Client: The target is a ribbon-helix-helix protein CopG domain-containing protein from Thermoanaerobacteraceae.

Target sequence: MRKQKQFWTVVSERTFQRLRELSEETGMTITKVMLWILFEQFDYSTEIRNDYTFTTAKGHKIVAKVTDEELEKLQDLAQKHLMSVSRLVRNILYTYFFKKSE

Starting nanobody: EVQLVESGGGLVEAGGSLRLSCVASGLTFSIFSMAWFRQVPGQEREFVSHIKSVGGSTYYADSVKGRFTISRDNAKNAMYLQMNELKPDDTAVYYCAAGVSFGRPLTSPDEMRFWGQGTQVTVSS

A model of the two together, with the target as the first chain:
């Protein structure tokens, strides 16, 4: 039986609206779209860019349930990039939507 | 409105080849994983092949592995299935389908969001 863990992130209004648009197109919940980006869509050879304009006060909080294995992958990446899981996920989503490799 | 339109089906002798095409409209094709399923009347739809949206990874049912090749062309909003060494057991209606894959290939019809109308493939002995 898989154990379920949680993580959370806070994303900008722009990022949240892009998640909502994909949610409508794909039929997945916003949380599932976020997980799908993290584990299926994002090209991790891409440089993860920081959203220096982000402030927590204006952000949207998203909480996600994940497996132990999925959480460990995010934690390892966050450690490699010297940031929290919350900040890592926010920056991945920012990069995915606004800073795609060219 | 999303449409998936299959073409390229027909009658072919055993050992022959066919190439199926699926052209999509009304969706952001590049973010969807695409799949082929097939169905014989009175049976459930059977997974044939899947191609991921990112990285282009391909997956095949054991019964077609080595004989079928799935591909996609995001510029043309198209997916293809090259079917070689066809057998009478490959006779079915072939369906194009689109969904979002998550950690593994889409092998269940329940995982698909959009379906085409199907194209008949008949392999004579």
């Amino acid at each position: 039986m898989r154990k379920q863990k949680q993580f959370w992130t806070v994303v900008s209004e722009r990022t949240f609206q892009r998640l909502r648009e994909l949610s409508e197109e794909t039929g997945m919940t916003i949380t599932k779209v976020m997980l799908w980006i993290l584990f299926e869509q994002f090209d991790y050879s891409t440089e993860i860019r920081n959203d220096y304009t982000f402030t927590t006060a204006k952000g949207h909080k998203i909480v996600a349930k994940v497996t132990d294995e999925e959480l460990e992958k995010l934690q390892d990446l966050a450690q490699k990039h010297l940031m929290s899981v919350s900040r890592l996920v926010r920056n991945i989503l920012y990069t995915y939507f606004f800073k795609k490799s060219e | 409105e999303v449409q998936l339109v299959e073409s390229g089906g027909g009658l072919v002798e055993a050992g022959g080849s066919l190439r199926l095409s699926c052209v999509a409209s009304g969706l952001t094709f590049s973010i969807f994983s695409m799949a082929w399923f097939r169905q014989v009347p009175g049976q459930e739809r059977e997974f044939v092949s899947h191609i991921k949206s990112v990285g282009g990874s391909t997956y095949y049912a054991d019964s077609v592995k080595g004989r079928f090749t799935i591909s996609r062309d995001n510029a043309k909003n198209a997916m293809y299935l090259q079917m070689n060494e066809l057998k009478p057991d490959d006779t079915a209606v072939y369906y194009c389908a689109a969904g979002v894959s998550f950690g593994r290939p889409l092998t269940s019809p329940d995982e698909m969001r959009f379906w085409g109308q199907g194209t008949q493939v008949t392999v004579s002995s």

Consultant: Every structure and binding effect here is a computer prediction, not a measurement.

Client: Numbering sequentially along each chain, the first binder mutation is S53M in CDR2. The starting pose is uncertain, so Ser53 has no known partners. A help, a hindrance, or neither?

Consultant: A predicted hindrance, so the start remains the running best. The pose stays unresolved, leaving no contacts to explain why.

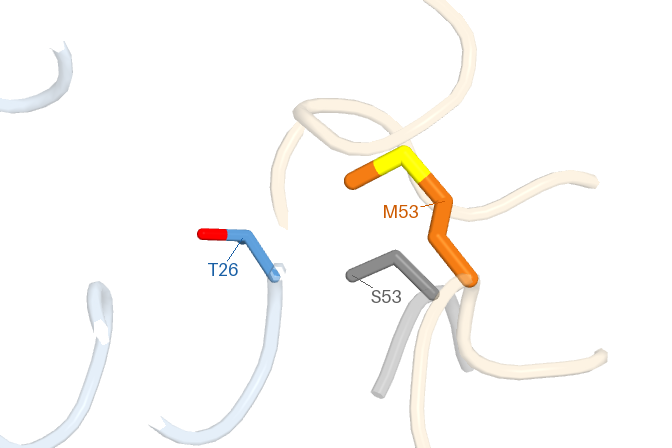
S53M near target Thr26, with the old binder overlaid on the new pose, the old side chain gray, the new orange and the target blue. Throughout, dashed lines are the polar contacts of just the one model drawn; the text follows the consensus of the predictions, so the two can differ.

Client: With R104S in CDR3, where the old contacts are equally unknown, is binding tightened or loosened?

Consultant: Tightened, the prediction says, and this becomes the running best. A credible pose appears, though Ser104 makes no lasting target contact. Perhaps the long, charged arginine was obstructing the approach.

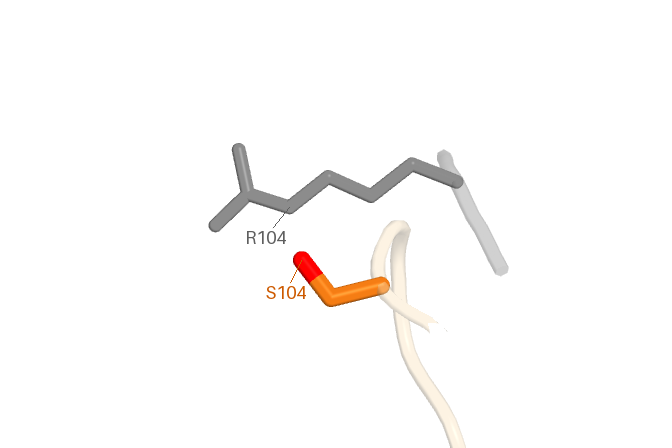
R104S, with no target residue close enough to draw.

Client: Val54 in CDR2 rests against target Gln41. Does V54L favour binding or disfavour it?

Consultant: It is predicted to disfavour it. The pose becomes uncertain; the longer leucine may fit poorly among its present neighbours.

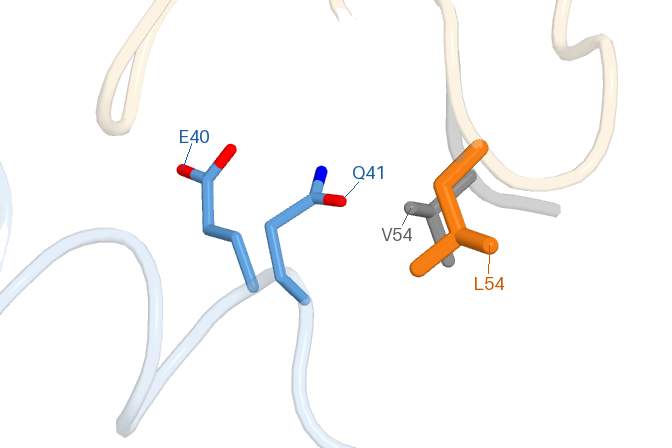
V54L beside target Glu40 and Gln41.

Client: Does V54T, at that same contact, sacrifice binding strength?

Consultant: Yes, predicted strength is sacrificed, and no reliable pose remains. Threonine resembles valine in shape but swaps a methyl for a hydroxyl, suggesting that nonpolar surface matters here.

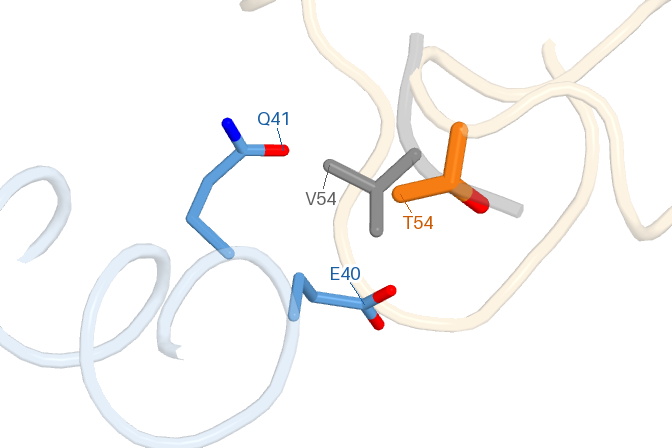
V54T beside target Glu40 and Gln41.

Client: Phe114 in CDR3 only grazes target Glu25. What is your verdict on F114H?

Consultant: A large predicted hindrance, with no dependable pose. So faint a contact hardly explains it; the phenyl ring may instead support the binder's own loop.

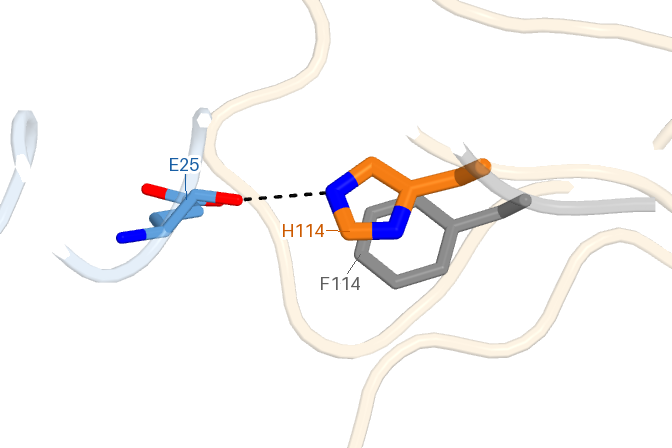
F114H near target Glu25.

Client: Next is I31M+V54T+F102A+R113T. Binder Ile31 lies against target Trp36, Val54 against Gln41, and Phe102 against Lys32, Leu35, Trp36 and Glu40. Binder Arg113 hydrogen-bonds to the target backbone at Glu24 and Glu25 and lies along Glu25 to Gly27. Tightened or loosened?

Consultant: Greatly loosened in the prediction, and the pose is unresolved. Losing an aromatic ring and backbone hydrogen bonds could both be costly, but no single mutation can take the blame.

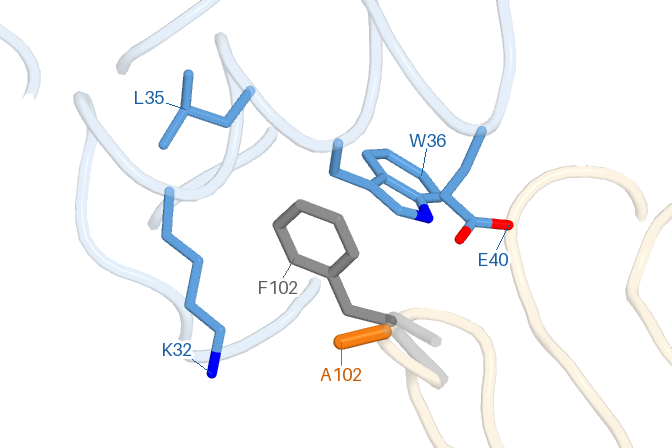
F102A overlaid on the earlier pose, with target Lys32, Leu35, Trp36 and Glu40.

Client: Binder Leu27 and Phe114 brush target Glu25, Ser101 brushes Trp36, and Ser53 hydrogen-bonds to Gln41. Does L27Y+S53L+S101Y+F114D favour binding?

Consultant: It strongly disfavours predicted binding, leaving no trustworthy pose. Leucine's side chain cannot hydrogen-bond, and aspartate may repel target Glu25, though these effects aren't separated.

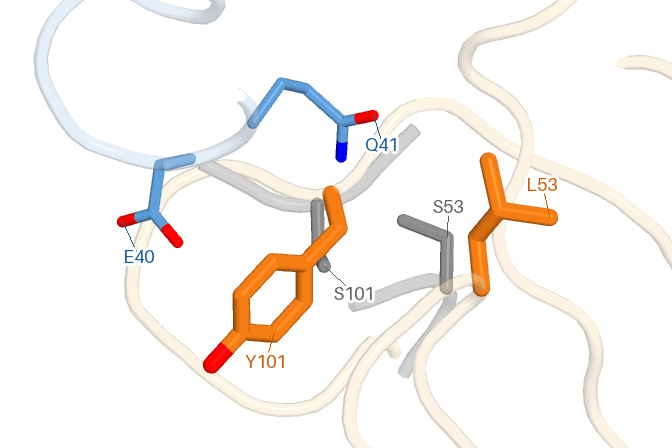
S101Y and S53L overlaid on the earlier pose, with target Glu40 and Gln41.

Client: Does F32Y+K52R+F102Y+D110E sacrifice strength? Binder Phe32 rests on target Glu25 and Thr26, Lys52 skims Glu40, Phe102 covers the Trp36 patch, and Asp110 has no regular partner.

Consultant: No, predicted strength is roughly preserved, and the running best is unchanged. Binder Tyr32 hydrogen-bonds to target Glu25, and Arg52 forms a salt bridge with Glu40. Binder Tyr102 keeps most of its patch, trades target Lys32 for Phe39 and hydrogen-bonds to Glu70. Binder Glu110 stays unengaged, while Arg113 adds a hydrogen bond to target Thr26's backbone. The new polar bonds may merely repay the cost of displacing water.

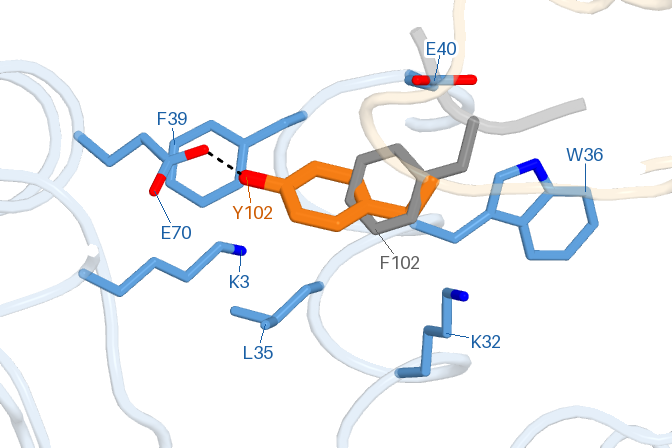
F102Y among target residues including Leu35, Trp36, Phe39, Glu40 and Glu70.

Client: Ser101 in CDR3 just reaches target Trp36. Is S101M a help or a hindrance?

Consultant: A hindrance, as computed. The pose turns uncertain, and serine's marginal contact offers no clear explanation.

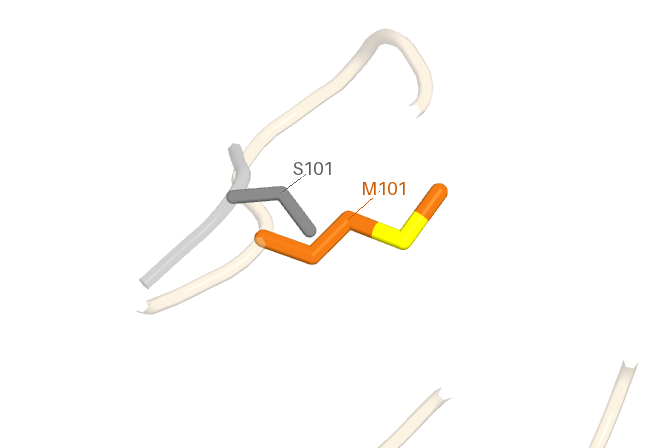
S101M, with no target residue within drawing range.

Client: And F102S, replacing the ring against target Lys32, Leu35, Trp36 and Glu40: tightened or loosened?

Consultant: Much loosened, by the look of the prediction, with no settled pose. This isolates Phe102: small, polar serine probably cannot cover the helix's hydrophobic face.

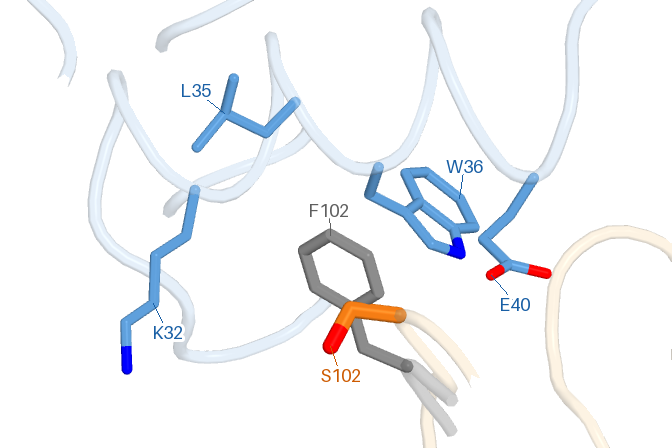
F102S facing target Lys32, Leu35, Trp36 and Glu40.

Client: Leu27 in CDR1 lightly touches target Glu25. Does L27P favour binding or disfavour it?

Consultant: It heavily disfavours modelled binding, and the pose becomes unreliable. Proline restricts the backbone and may distort CDR1, or leucine's own packing may be missed.

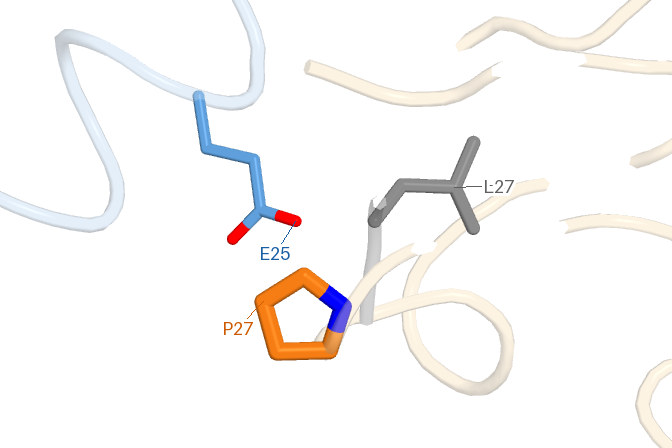
L27P overlaid on the earlier pose, near target Glu25.

Client: Does S53N+V54L+S101M+S108R sacrifice strength? Binder Ser53 hydrogen-bonds to target Gln41, Val54 leans on it, Ser101 grazes Trp36, and Ser108 has no stable contact.

Consultant: No, predicted strength improves, and all four join R104S in the running best. Asn53 and Leu54 keep the hold on target Gln41, Met101's backbone hydrogen-bonds to target Trp36, and Arg108 finds no steady partner. V54L and S101M each hurt alone, so their effects may depend on context, or the other mutations may outweigh them.

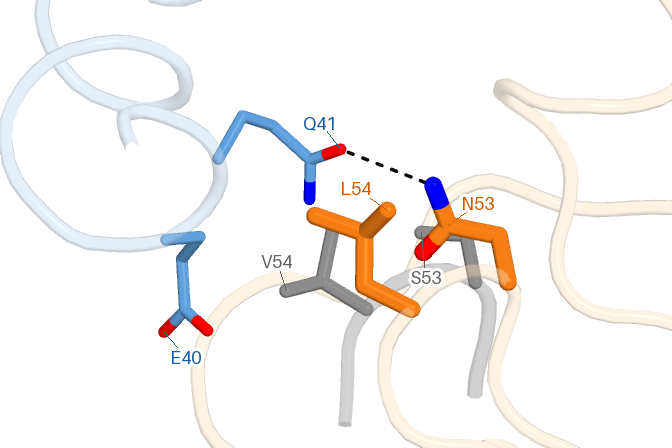
V54L and S53N beside target Glu40 and Gln41.

Client: What is your verdict on L27K, where leucine still skims target Glu25?

Consultant: A major predicted hindrance, without a clear pose, despite placing a positive charge near an acid. With proline also losing, I suspect leucine's hydrophobic bulk supports CDR1.

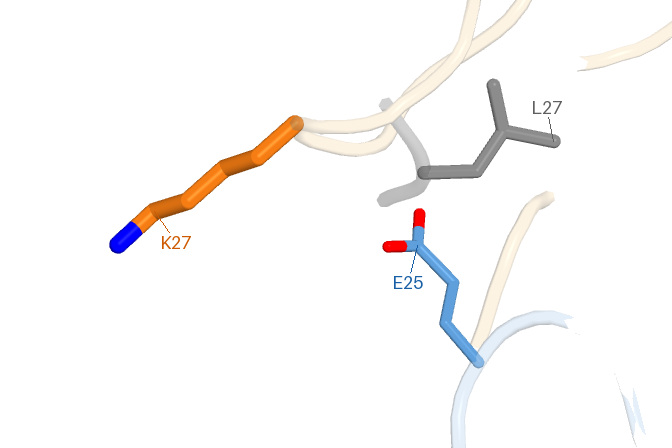
L27K overlaid on the earlier pose, near target Glu25.

Client: Ser33 in CDR1 has no persistent target contact. With S33D, is binding tightened or loosened?

Consultant: Greatly tightened in the prediction, making this the running best. Asp33 has no persistent contact either, and the backbone hydrogen bonds from binder Met101 and Gly103 to target Trp36 and Glu40, respectively, disappear. The contacts don't explain the gain; an effect on loop shape is only a guess.

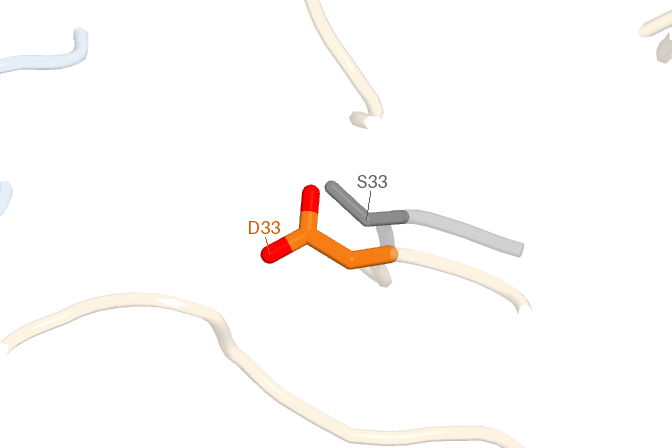
S33D, with no target residue near enough to show.

Client: Does L27K+F32H+L54S+V100R favour binding? Binder Leu27 grazes target Glu25, Phe32 meets Glu25 and Thr26, Leu54 meets Gln41, and Val100 nestles against Thr26, Met28 and Trp36.

Consultant: It sharply disfavours computed binding, and no convincing pose remains. Arginine seems ill suited to valine's largely nonpolar site, but L27K was already very damaging alone.

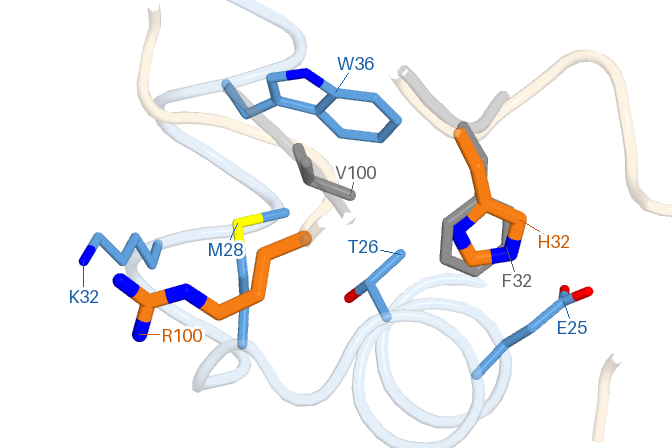
V100R and F32H overlaid on the earlier pose, with target Glu25, Thr26, Met28, Lys32 and Trp36.

Client: Binder Met101 now only brushes target Glu40. Does reverting it with M101S sacrifice strength?

Consultant: Yes, predicted strength falls, so methionine stays. Yet the backbones of binder Ser101 and Gly103 regain their hydrogen bonds to target Trp36 and Glu40, so those bonds don't explain the outcome. Serine was preferred earlier, which suggests this position depends on the surrounding sequence.

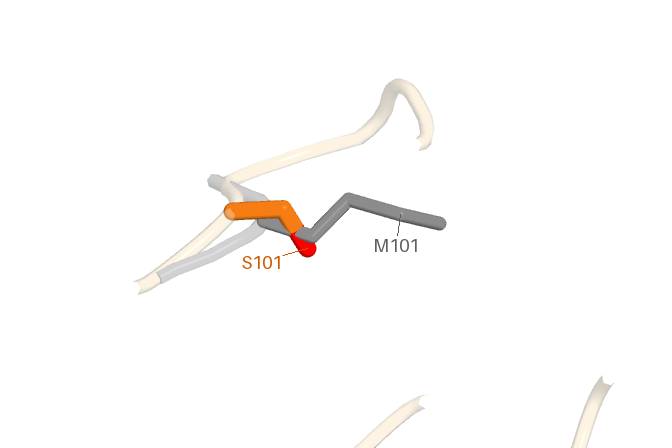
M101S, with no target residue close enough to appear.

Client: Arg113 in CDR3 still bonds to the backbone of target Glu24 and Glu25. Is R113Y a help, a hindrance, or neither?

Consultant: A severe predicted hindrance, leaving the pose in doubt. Arginine can donate several hydrogen bonds to carbonyls at this acidic helix end, which neutral tyrosine probably cannot match.

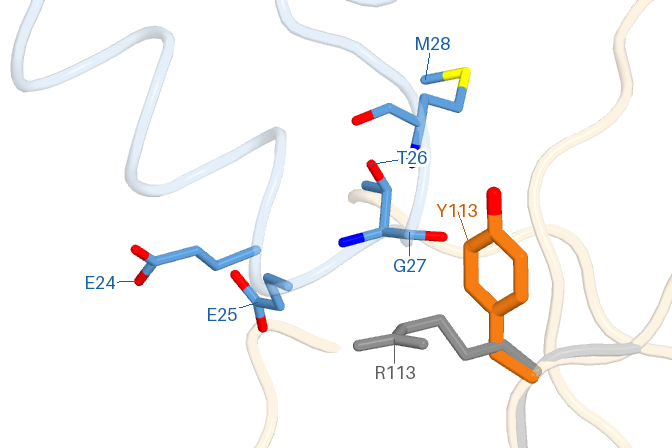
R113Y overlaid on the earlier pose, with target Glu24 through Met28.

Client: With I31P+F32W+F102L+F114Y, is binding tightened or loosened? Binder Ile31 touches target Trp36, Phe32 meets Glu25 and Thr26, Phe102 covers its patch, now including Met28, and Phe114 grazes Glu25.

Consultant: Greatly loosened, as modelled, with no secure pose. Proline may bend CDR1, tryptophan may crowd it, and leucine may cover too little surface, but their shares are unknown.

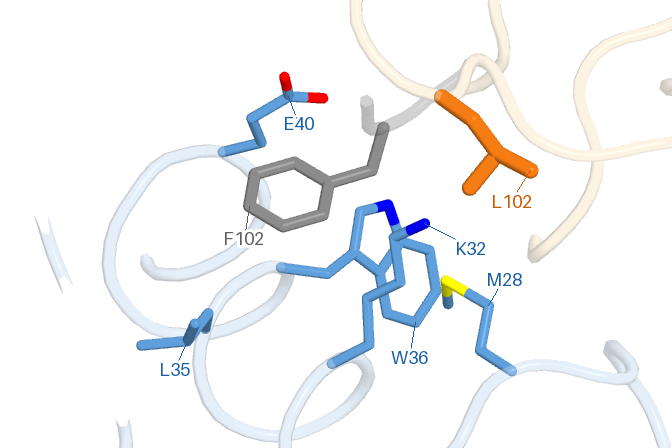
F102L overlaid on the earlier pose, with target Met28, Lys32, Leu35, Trp36 and Glu40.

Client: Which design is best overall?

Consultant: The variant carrying S33D+S53N+V54L+S101M+R104S+S108R, predicted to bind far better than the start and with a confidently modelled interface.

Final sequence: EVQLVESGGGLVEAGGSLRLSCVASGLTFSIFDMAWFRQVPGQEREFVSHIKNLGGSTYYADSVKGRFTISRDNAKNAMYLQMNELKPDDTAVYYCAAGVMFGSPLTRPDEMRFWGQGTQVTVSS

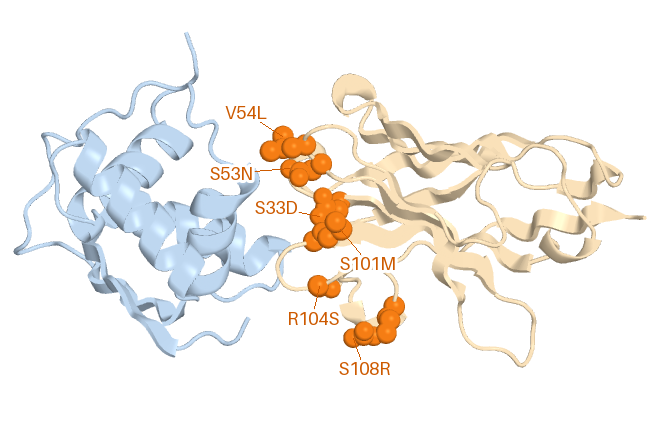
The final complex, with the target pale blue, the binder pale orange and side chains changed from the start as orange spheres.

Client: What does this target want from a binder?

Consultant: The predictions favour a hydrophobic centre: an aromatic ring at binder position 102 against target Met28, Lys32, Leu35, Trp36 and Glu40, with binder Ile31 and Val100 also meeting Trp36.

On one side, they favour binder Arg113 holding the backbone of target Glu24 and Glu25, while binder Thr28 hydrogen-bonds to Glu25 and the ring of binder Phe32 rests on it. On the other, binder Lys52 pairs with target Glu40, and target Gln41 meets a hydrogen-bonding side chain at position 53 and a nonpolar one at 54.

They also favour keeping binder Asp33, Ser104, Leu27, Phe114 and, in this setting, Met101, despite little direct contact. Avoid a small polar residue at 102, tyrosine at 113, histidine at 114, and proline or lysine at 27, and don't assume extra hydrogen bonds mean tighter predicted binding.